# A helical minibinder against a Balneolaceae four-helix bundle

A glycine, the one amino acid without a side chain, lies beside a tyrosine and a phenylalanine on the surface of the target, a four-helix bundle protein from Balneolaceae. The binder is a helical protein of 93 residues. All structures here are models, and every outcome is a prediction drawn from them, not a measurement.

Target sequence: MHNYKELSVWNKSVSLATDIYASTKTFPGIEKFGITSQIRRSTVSISSNIAEGAGRFGKKEFRHFLNIAYGSSFELETQLIISKNLDYLSELQFNQLTEDLITIQKMLYKLIKSLN

Starting binder: DDEDEDERELRRLRRIVERLVEEAAELLRRVARRGGPSEEDRRAIERYLRRMREGFEELLRLLDRVDDDEPERIAVRATFRVLERQIEEARRQ

This is the structural model for those sequences.
């Protein structure tokens, strides 16, 4: 069982979630229950599943929850691409968020592979 | 041989899926600019959904057959879920 607060990937995912919430405040009101809420759910799912997996016994359970987090990271990436193309995100916001997200994806991939 | 053919087909299907992601974004942009889908938009959405479902399903079937790498299948499924949800929501506007 891992102390998830010591995991670099968990800390980065919480920081990303904070940035996602800040960046989506400016999305149009019509999206409140659309892509805004979906993006926010996706980013929280990353950190939540990392923590859930770290609280479990055994490598197989940890890897399972990391796979869920990994999938959520790609949901978020697709949602960010759509948001950029809809002009909801500036170029700067999109680049900063996706750079952080890609770092998290790489960390998740390495961690998942280490638990085989 | 069969492995070379599978690799060529994977490259082809990945490019098709990449184009489908780009097309979804453009379709969503047009619907948003109109403040909702026109009848022409609804027909375009239906054509897109058929192509998108077929393309993603074909890529996933090939990955399941030739690739033991679970992360790519996870990524592809996640992308599919987002596109389907967003396009379906645009249709209902």
């Amino acid at each position: 069982m891992h102390n998830y607060k010591e995991l670099s990937v968990w800390n980065k995912s919480v920081s990303l979630a904070t940035d996602i919430y800040a960046s989506t405040k400016t999305f149009p009101g019509i999206e409140k229950f659309g892509i805004t809420s979906q993006i926010r759910r996706s980013t929280v799912s990353i950190s939540s599943n990392i923590a859930e997996g770290a609280g479990r016994f055994g490598k197989k359970e940890f890897r399972h929850f990391l796979n869920i987090a990994y999938g959520s990271s790609f949901e978020l990436e697709t949602q960010l691409i759509i948001s950029k193309n809809l002009d909801y995100l500036s170029e700067l916001q999109f680049n900063q968020l996706t750079e952080d997200l890609i770092t998290i994806q790489k960390m998740l991939y390495k961690l998942i592979k280490s638990l085989n | 041989d069969d492995e070379d053919e599978d690799e060529r087909e994977l490259r082809r299907l990945r490019r098709i899926v990449e184009r489908l992601v780009e097309e979804a974004a453009e379709l969503l942009r047009r619907v948003a600019r109109r403040g909702g889908p026109s009848e022409e938009d609804r027909r375009a959405i239906e054509r897109y959904l058929r192509r998108m479902r077929e393309g993603f399903e074909e890529l996933l079937r090939l990955l399941d057959r030739v690739d033991d790498d679970e992360p790519e299948r996870i990524a592809v499924r996640a992308t599919f879920r987002v596109l389907e949800r967003q396009i379906e929501e645009a249709r209902r506007q």

The binder's third helix runs along the target from Tyr70 and Gly71, past Phe74 and Thr78, to Gln38. Its first helix meets the target near Ile82 and Asp87. Each trial makes replacements in the binder and is compared with the parent sequence, the best design up to that point.

## The binder's third helix

Problem 1. Binder Asp69 forms a salt bridge with target Lys113, and binder Val82 packs against target Glu75, Thr78 and Gln79. What follows from changing aspartate 69 to methionine and valine 82 to asparagine?

Solution. The pair is predicted to impair binding severely, and no reliable complex emerges. Losing a charge and adding a polar group at a packed position could each contribute.

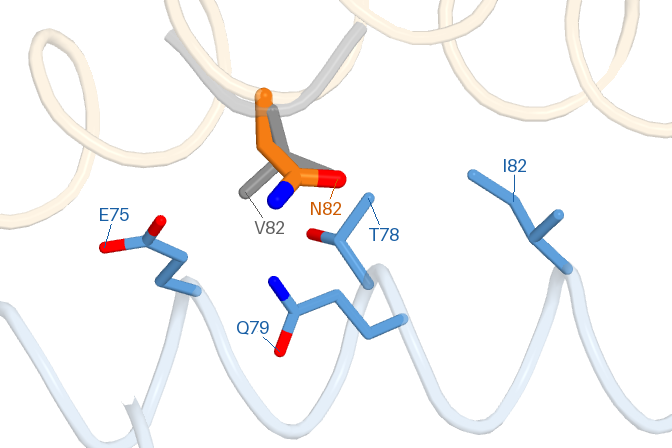
Valine 82 to asparagine near target Glu75, Thr78, Gln79 and Ile82, with the old side chain gray, the new one orange and target residues blue. Dashes in these pictures mark polar contacts in a single prediction; the description keeps to bonds found in a majority of the models.

Problem 2. What does valine 82 to asparagine do alone, at its place against target Glu75, Thr78 and Gln79?

Solution. It ranks far lower, again without a dependable pose, so this replacement suffices for a large loss. Valine probably rests on the carbon portions of these polar residues, where an amide would shed water without finding good hydrogen-bond partners.

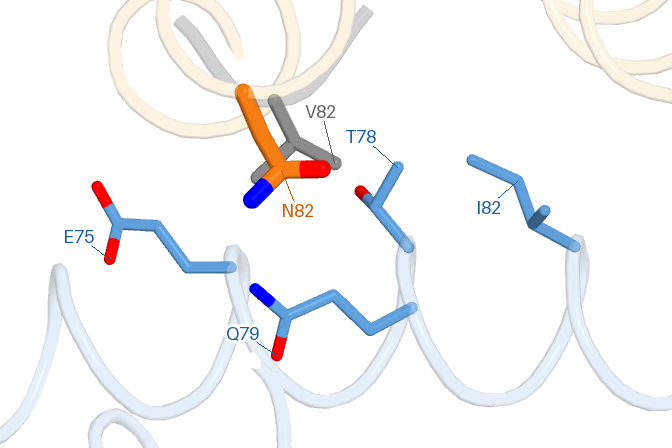
Valine 82 to asparagine, shown with target Glu75, Thr78, Gln79 and Ile82.

Problem 3. Binder Glu70 grazes target Arg63 and Asn67, while binder Ala78 sits on target Gly71 and Phe74. How do glutamate 70 to histidine and alanine 78 to lysine fare together?

Solution. The variant is a much poorer predicted binder, with no trustworthy placement. A glycine lets a facing helix approach closely, so lysine may have no room, although the histidine's share is unknown.

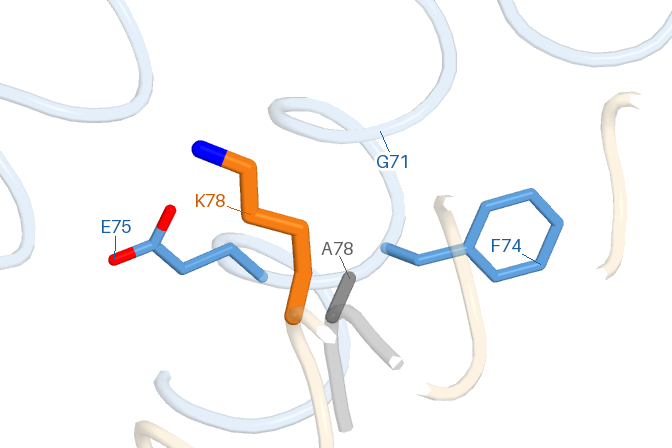
Alanine 78 to lysine beside target Gly71, Phe74 and Glu75.

Problem 4. Binder Leu83 packs on target Thr78, and binder Glu70 lies loosely by target Arg63 and Asn67. What is the effect of glutamate 70 to threonine with leucine 83 to phenylalanine?

Solution. The combination is computed to be strongly unfavorable, and its position on the target is uncertain. A rigid ring might crowd the space leucine fills, and threonine favors helices less than glutamate does. The trial cannot separate these possibilities.

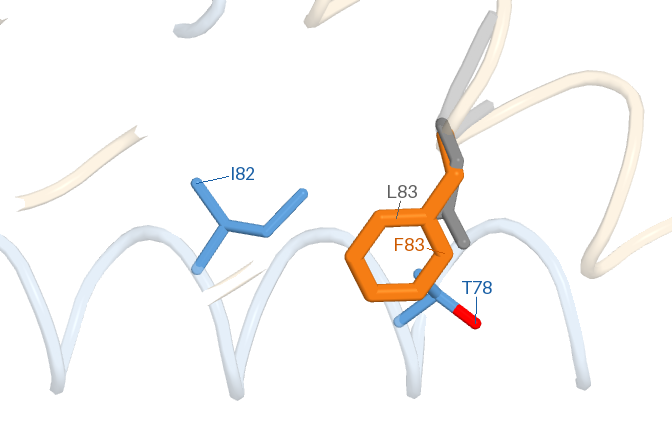
Leucine 83 to phenylalanine near target Thr78 and Ile82.

## Nonpolar contacts along the site

Problem 5. Binder Pro71 rests on target Tyr70 and Tyr109, and binder Val82 on target Glu75, Thr78 and Gln79. What happens on changing proline 71 to tyrosine and valine 82 to asparagine?

Solution. This design ranks far below the parent sequence and has no convincing pose. Asparagine 82 does that by itself, so we learn only that the tyrosine does not rescue it.

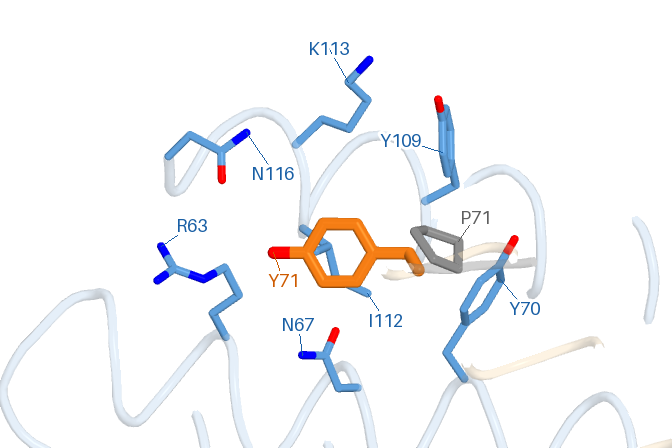
Proline 71 to tyrosine among target residues including Tyr70, Tyr109 and Ile112.

Problem 6. Binder Leu83 lies against target Thr78. How does the single replacement of leucine 83 to glutamine compare?

Solution. Predicted binding falls sharply, and the model settles on no clear arrangement. Glutamine is similar in size but polar, which suggests that this position needs a nonpolar side chain of suitable shape.

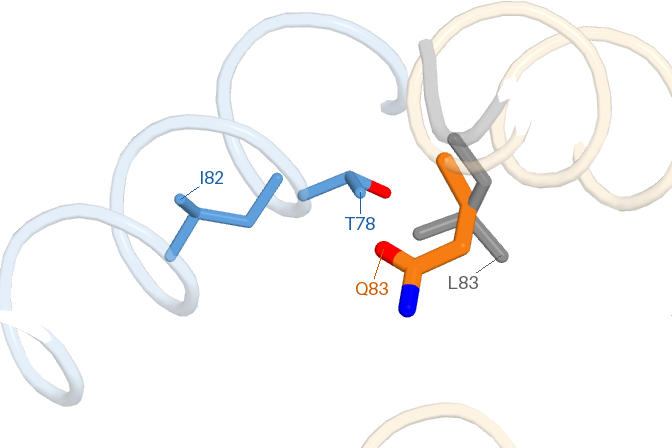
Leucine 83 to glutamine, with target Thr78 and Ile82.

Problem 7. Leu28, on the binder's first helix, packs against target Ile82. What comes of leucine 28 to phenylalanine?

Solution. It is computed to be highly unfavorable, leaving no credible complex. Both residues are hydrophobic, so shape is the likely cause: the ring may fit poorly against the target or among the binder's own helices.

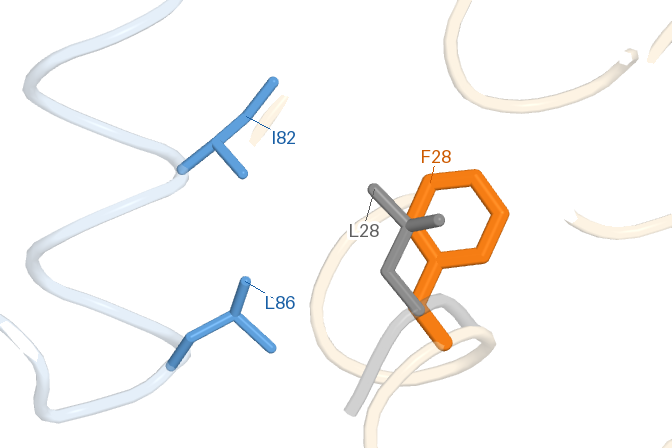
Leucine 28 to phenylalanine near target Ile82 and Leu86.

## The edge near target Gln38

Problem 8. Binder Gln86 packs on target Ile35 and Ile82 and hydrogen-bonds to target Gln38. What does glutamine 86 to lysine do?

Solution. The replacement is predicted to impair binding. Lysine only brushes target Glu31, Ile35, Gln38 and Ile82, with no hydrogen bond or salt bridge. A neutral amide seems better suited than a charge to this partly hydrophobic spot.

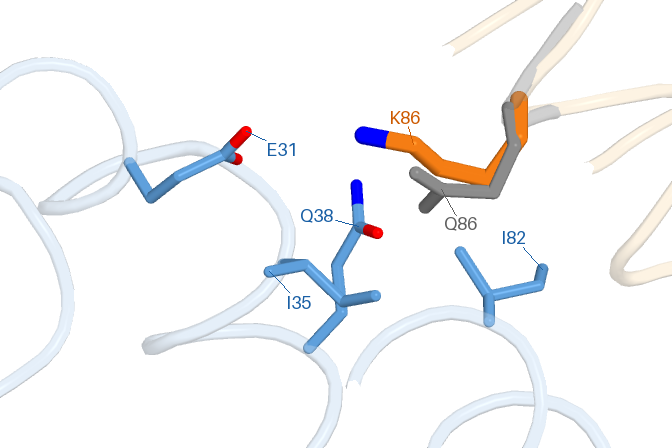
Glutamine 86 to lysine amid target Glu31, Ile35, Gln38 and Ile82.

Problem 9. Binder Glu89 also hydrogen-bonds to target Gln38. What is the result of glutamate 89 to glycine?

Solution. Predicted binding is about unchanged, and the parent sequence stays. Glycine makes no lasting contact. Binder Thr79 gains a hydrogen bond to target Thr78, while binder Leu28 and Gln86 lose their packing on target Ile82. The glutamate's bond probably adds little because water can substitute for it at this edge.

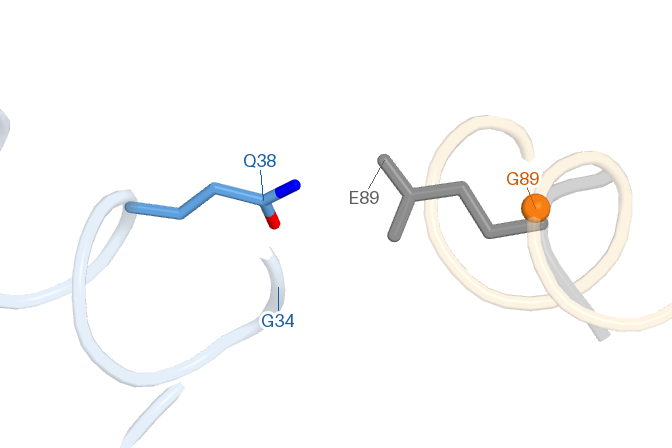
Glutamate 89 to glycine by target Gly34 and Gln38.

## From the target's tyrosines to its Glu75

Problem 10. Binder Pro71 contacts the target's Tyr70 and Tyr109. How does proline 71 to leucine fare?

Solution. The variant is a much better predicted binder and becomes the parent sequence. Leucine keeps both tyrosines and also reaches target Ile112. Its longer nonpolar side chain probably covers this hydrophobic patch more fully.

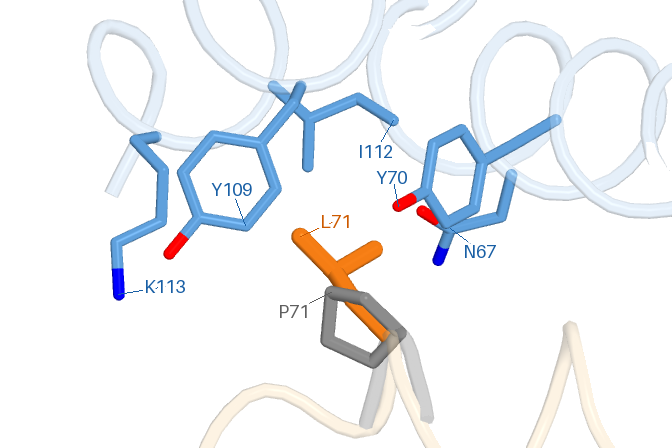
Proline 71 to leucine with target Asn67, Tyr70, Tyr109, Ile112 and Lys113.

Problem 11. Binder Val82 packs on target Glu75, Thr78 and Gln79, and binder Arg85 skims target Gln38, Glu75 and Gln79. What follows from valine 82 to histidine with arginine 85 to asparagine?

Solution. The pair ranks far lower and yields no reliable pose. Histidine, like asparagine earlier, brings polar atoms to position 82, and it adds bulk. That is a plausible cause, but losing the arginine may matter too.

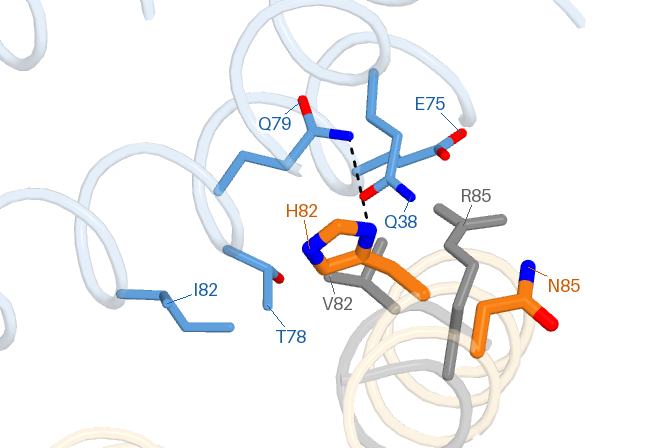
Valine 82 to histidine and arginine 85 to asparagine near target Gln38, Glu75, Thr78, Gln79 and Ile82.

Problem 12. Binder Glu72 has no persistent target contact, whereas binder Arg81 forms a salt bridge with target Glu75. What happens with glutamate 72 to arginine and arginine 81 to leucine?

Solution. Together they are predicted to impair binding greatly, and the binder cannot be placed with confidence. The lost salt bridge and the charge reversal are both candidates, and neither is tested alone here.

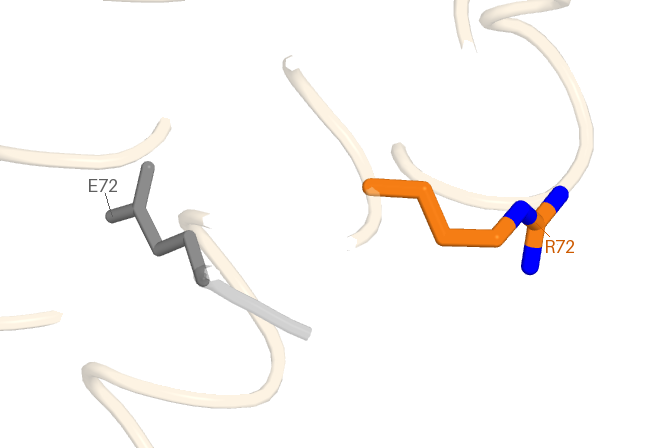
Glutamate 72 to arginine, laid onto the parent's pose, with no target residue near enough to draw.

Problem 13. Binder Arg81 pairs with target Glu75. What is the effect of arginine 81 to phenylalanine?

Solution. It ranks about level with the parent sequence, which is retained. The ring packs on target Glu75, and binder Ala78 loses contact with that residue. Binder Arg33 gains a salt bridge to target Asp87, and binder Arg85 packs on target Gln38. The bridge at 81 thus appears dispensable, so its loss alone is unlikely to explain the previous trial.

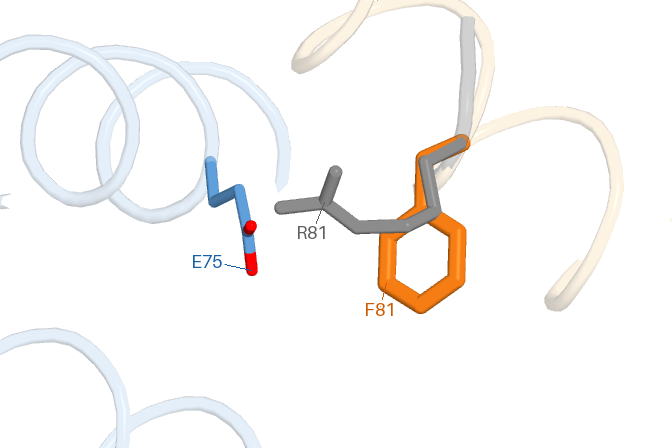
Arginine 81 to phenylalanine beside target Glu75.

Problem 14. Binder Leu71 covers target Tyr70, Tyr109 and Ile112. What does leucine 71 to aspartate do?

Solution. It is computed to be very unfavorable. Aspartate touches both target tyrosines and hydrogen-bonds to Tyr70, but no longer reaches Ile112. Contacts shift elsewhere too: binder Ala78 leaves target Gly71, and binder Leu28 leaves target Ile82. The hydrogen bond probably cannot repay the cost of a charge on a hydrophobic patch.

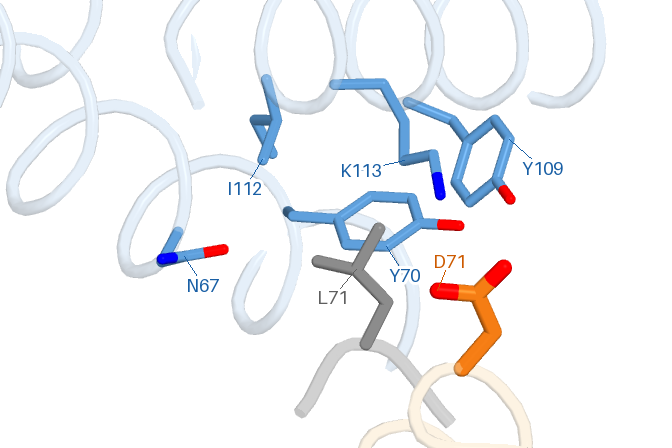
Leucine 71 to aspartate with target Asn67, Tyr70, Tyr109, Ile112 and Lys113.

## The binder's body and contact face

Problem 15. Neither Glu26 in the binder's first helix nor Leu60 in its second makes steady contact with the target. What comes of glutamate 26 to arginine with leucine 60 to glutamate?

Solution. The pair is predicted to improve binding and is carried forward as the parent sequence. Neither new residue engages the target. Binder Val21 now packs on target Ile81, binder Glu70 hydrogen-bonds to target Asn67, and binder Asp68 takes over from Asp69 in pairing with target Lys113. Binder Ala78 loses contact with target Glu75. The helices may settle differently, but the contacts do not show why, or which replacement is responsible.

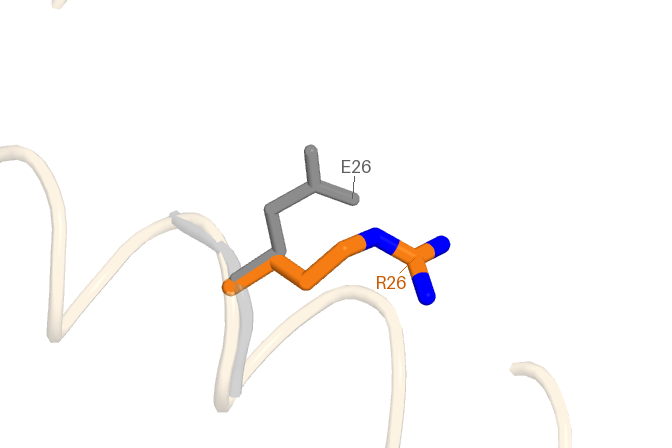
Glutamate 26 to arginine, with no target residue close enough to show.

Problem 16. Binder Leu71 packs against target Tyr70, Tyr109 and Ile112. How does leucine 71 to valine compare?

Solution. Valine ranks lower. It touches the same target residues, so the contacts alone do not explain the drop. Being shorter, it may fill the patch less completely, and it is also less suited to a helix.

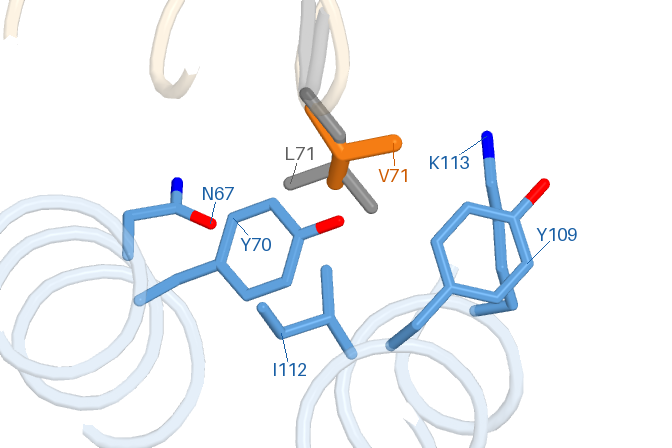
Leucine 71 to valine with target Asn67, Tyr70, Tyr109, Ile112 and Lys113.

Problem 17. Binder Thr79 packs on target Thr78. What follows from threonine 79 to glutamate?

Solution. The design is a far poorer predicted binder. Glutamate lies against target Phe74 instead, and binder Ile74 loses its packing on target Tyr70. A longer, charged side chain beside an aromatic ring probably disturbs the close fit of the helix.

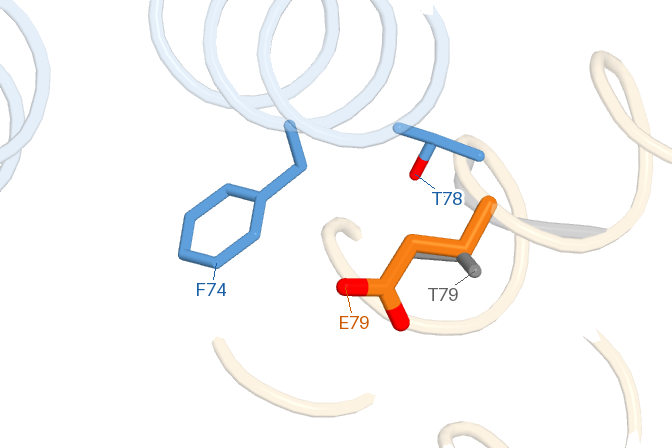
Threonine 79 to glutamate near target Phe74 and Thr78.

Problem 18. Binder Glu70 hydrogen-bonds to target Asn67, and binder Arg81 forms a salt bridge with target Glu75. What is the result of glutamate 70 to aspartate with arginine 81 to lysine?

Solution. The pair is computed to be roughly neutral, so the parent sequence stands. The shorter aspartate loses touch with the target, while lysine packs on target Glu75 and keeps the salt bridge. Both charges are preserved, and the lost hydrogen bond appears to matter little.

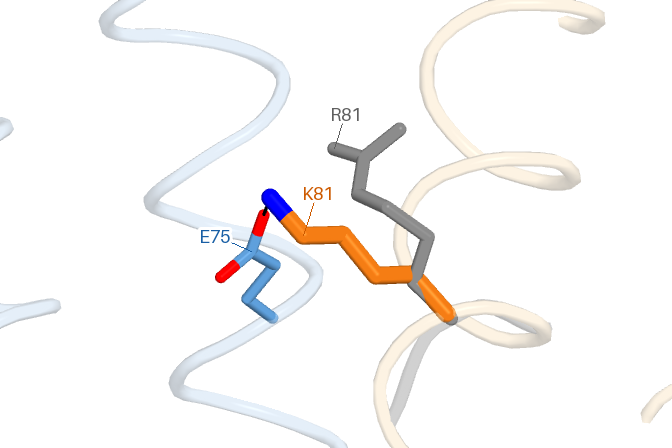
Arginine 81 to lysine beside target Glu75.

## What this target wants from a binder

The best design overall comes from trial 15. It carries proline 71 to leucine, glutamate 26 to arginine and leucine 60 to glutamate, and ranks far above the start, with a confidently predicted interface.

Final binder: DDEDEDERELRRLRRIVERLVEEAARLLRRVARRGGPSEEDRRAIERYLRRMREGFEELERLLDRVDDDELERIAVRATFRVLERQIEEARRQ

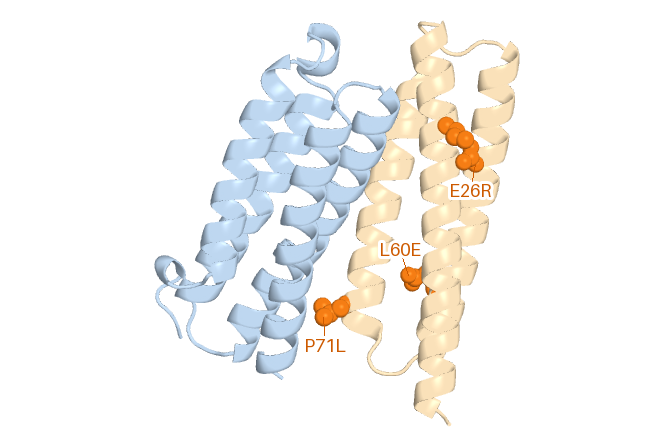
The final complex, with the target pale blue, the binder pale orange and side chains that differ from the start as orange spheres.

The predictions favor closely fitted, mostly nonpolar side chains. At binder position 71, leucine suits the patch of target Tyr70, Tyr109 and Ile112 better than proline, valine or aspartate. Along the middle, they favor keeping binder Val82, Leu83 and Thr79 around target Thr78, and binder Leu28 against target Ile82. A small residue at binder position 78, opposite target Gly71, also looks sensible, though that evidence comes from a paired replacement.

Among the polar contacts, the models prefer glutamine to lysine at binder position 86, by target Gln38. They tolerate phenylalanine at 81, glycine at 89, and aspartate at 70 together with lysine at 81. Arg26 and Glu60, away from the contact face, are favored as a pair. The predictions argue against a negative charge at binder positions 71 and 79, polar side chains at 82 and 83, and a bulky ring at 28.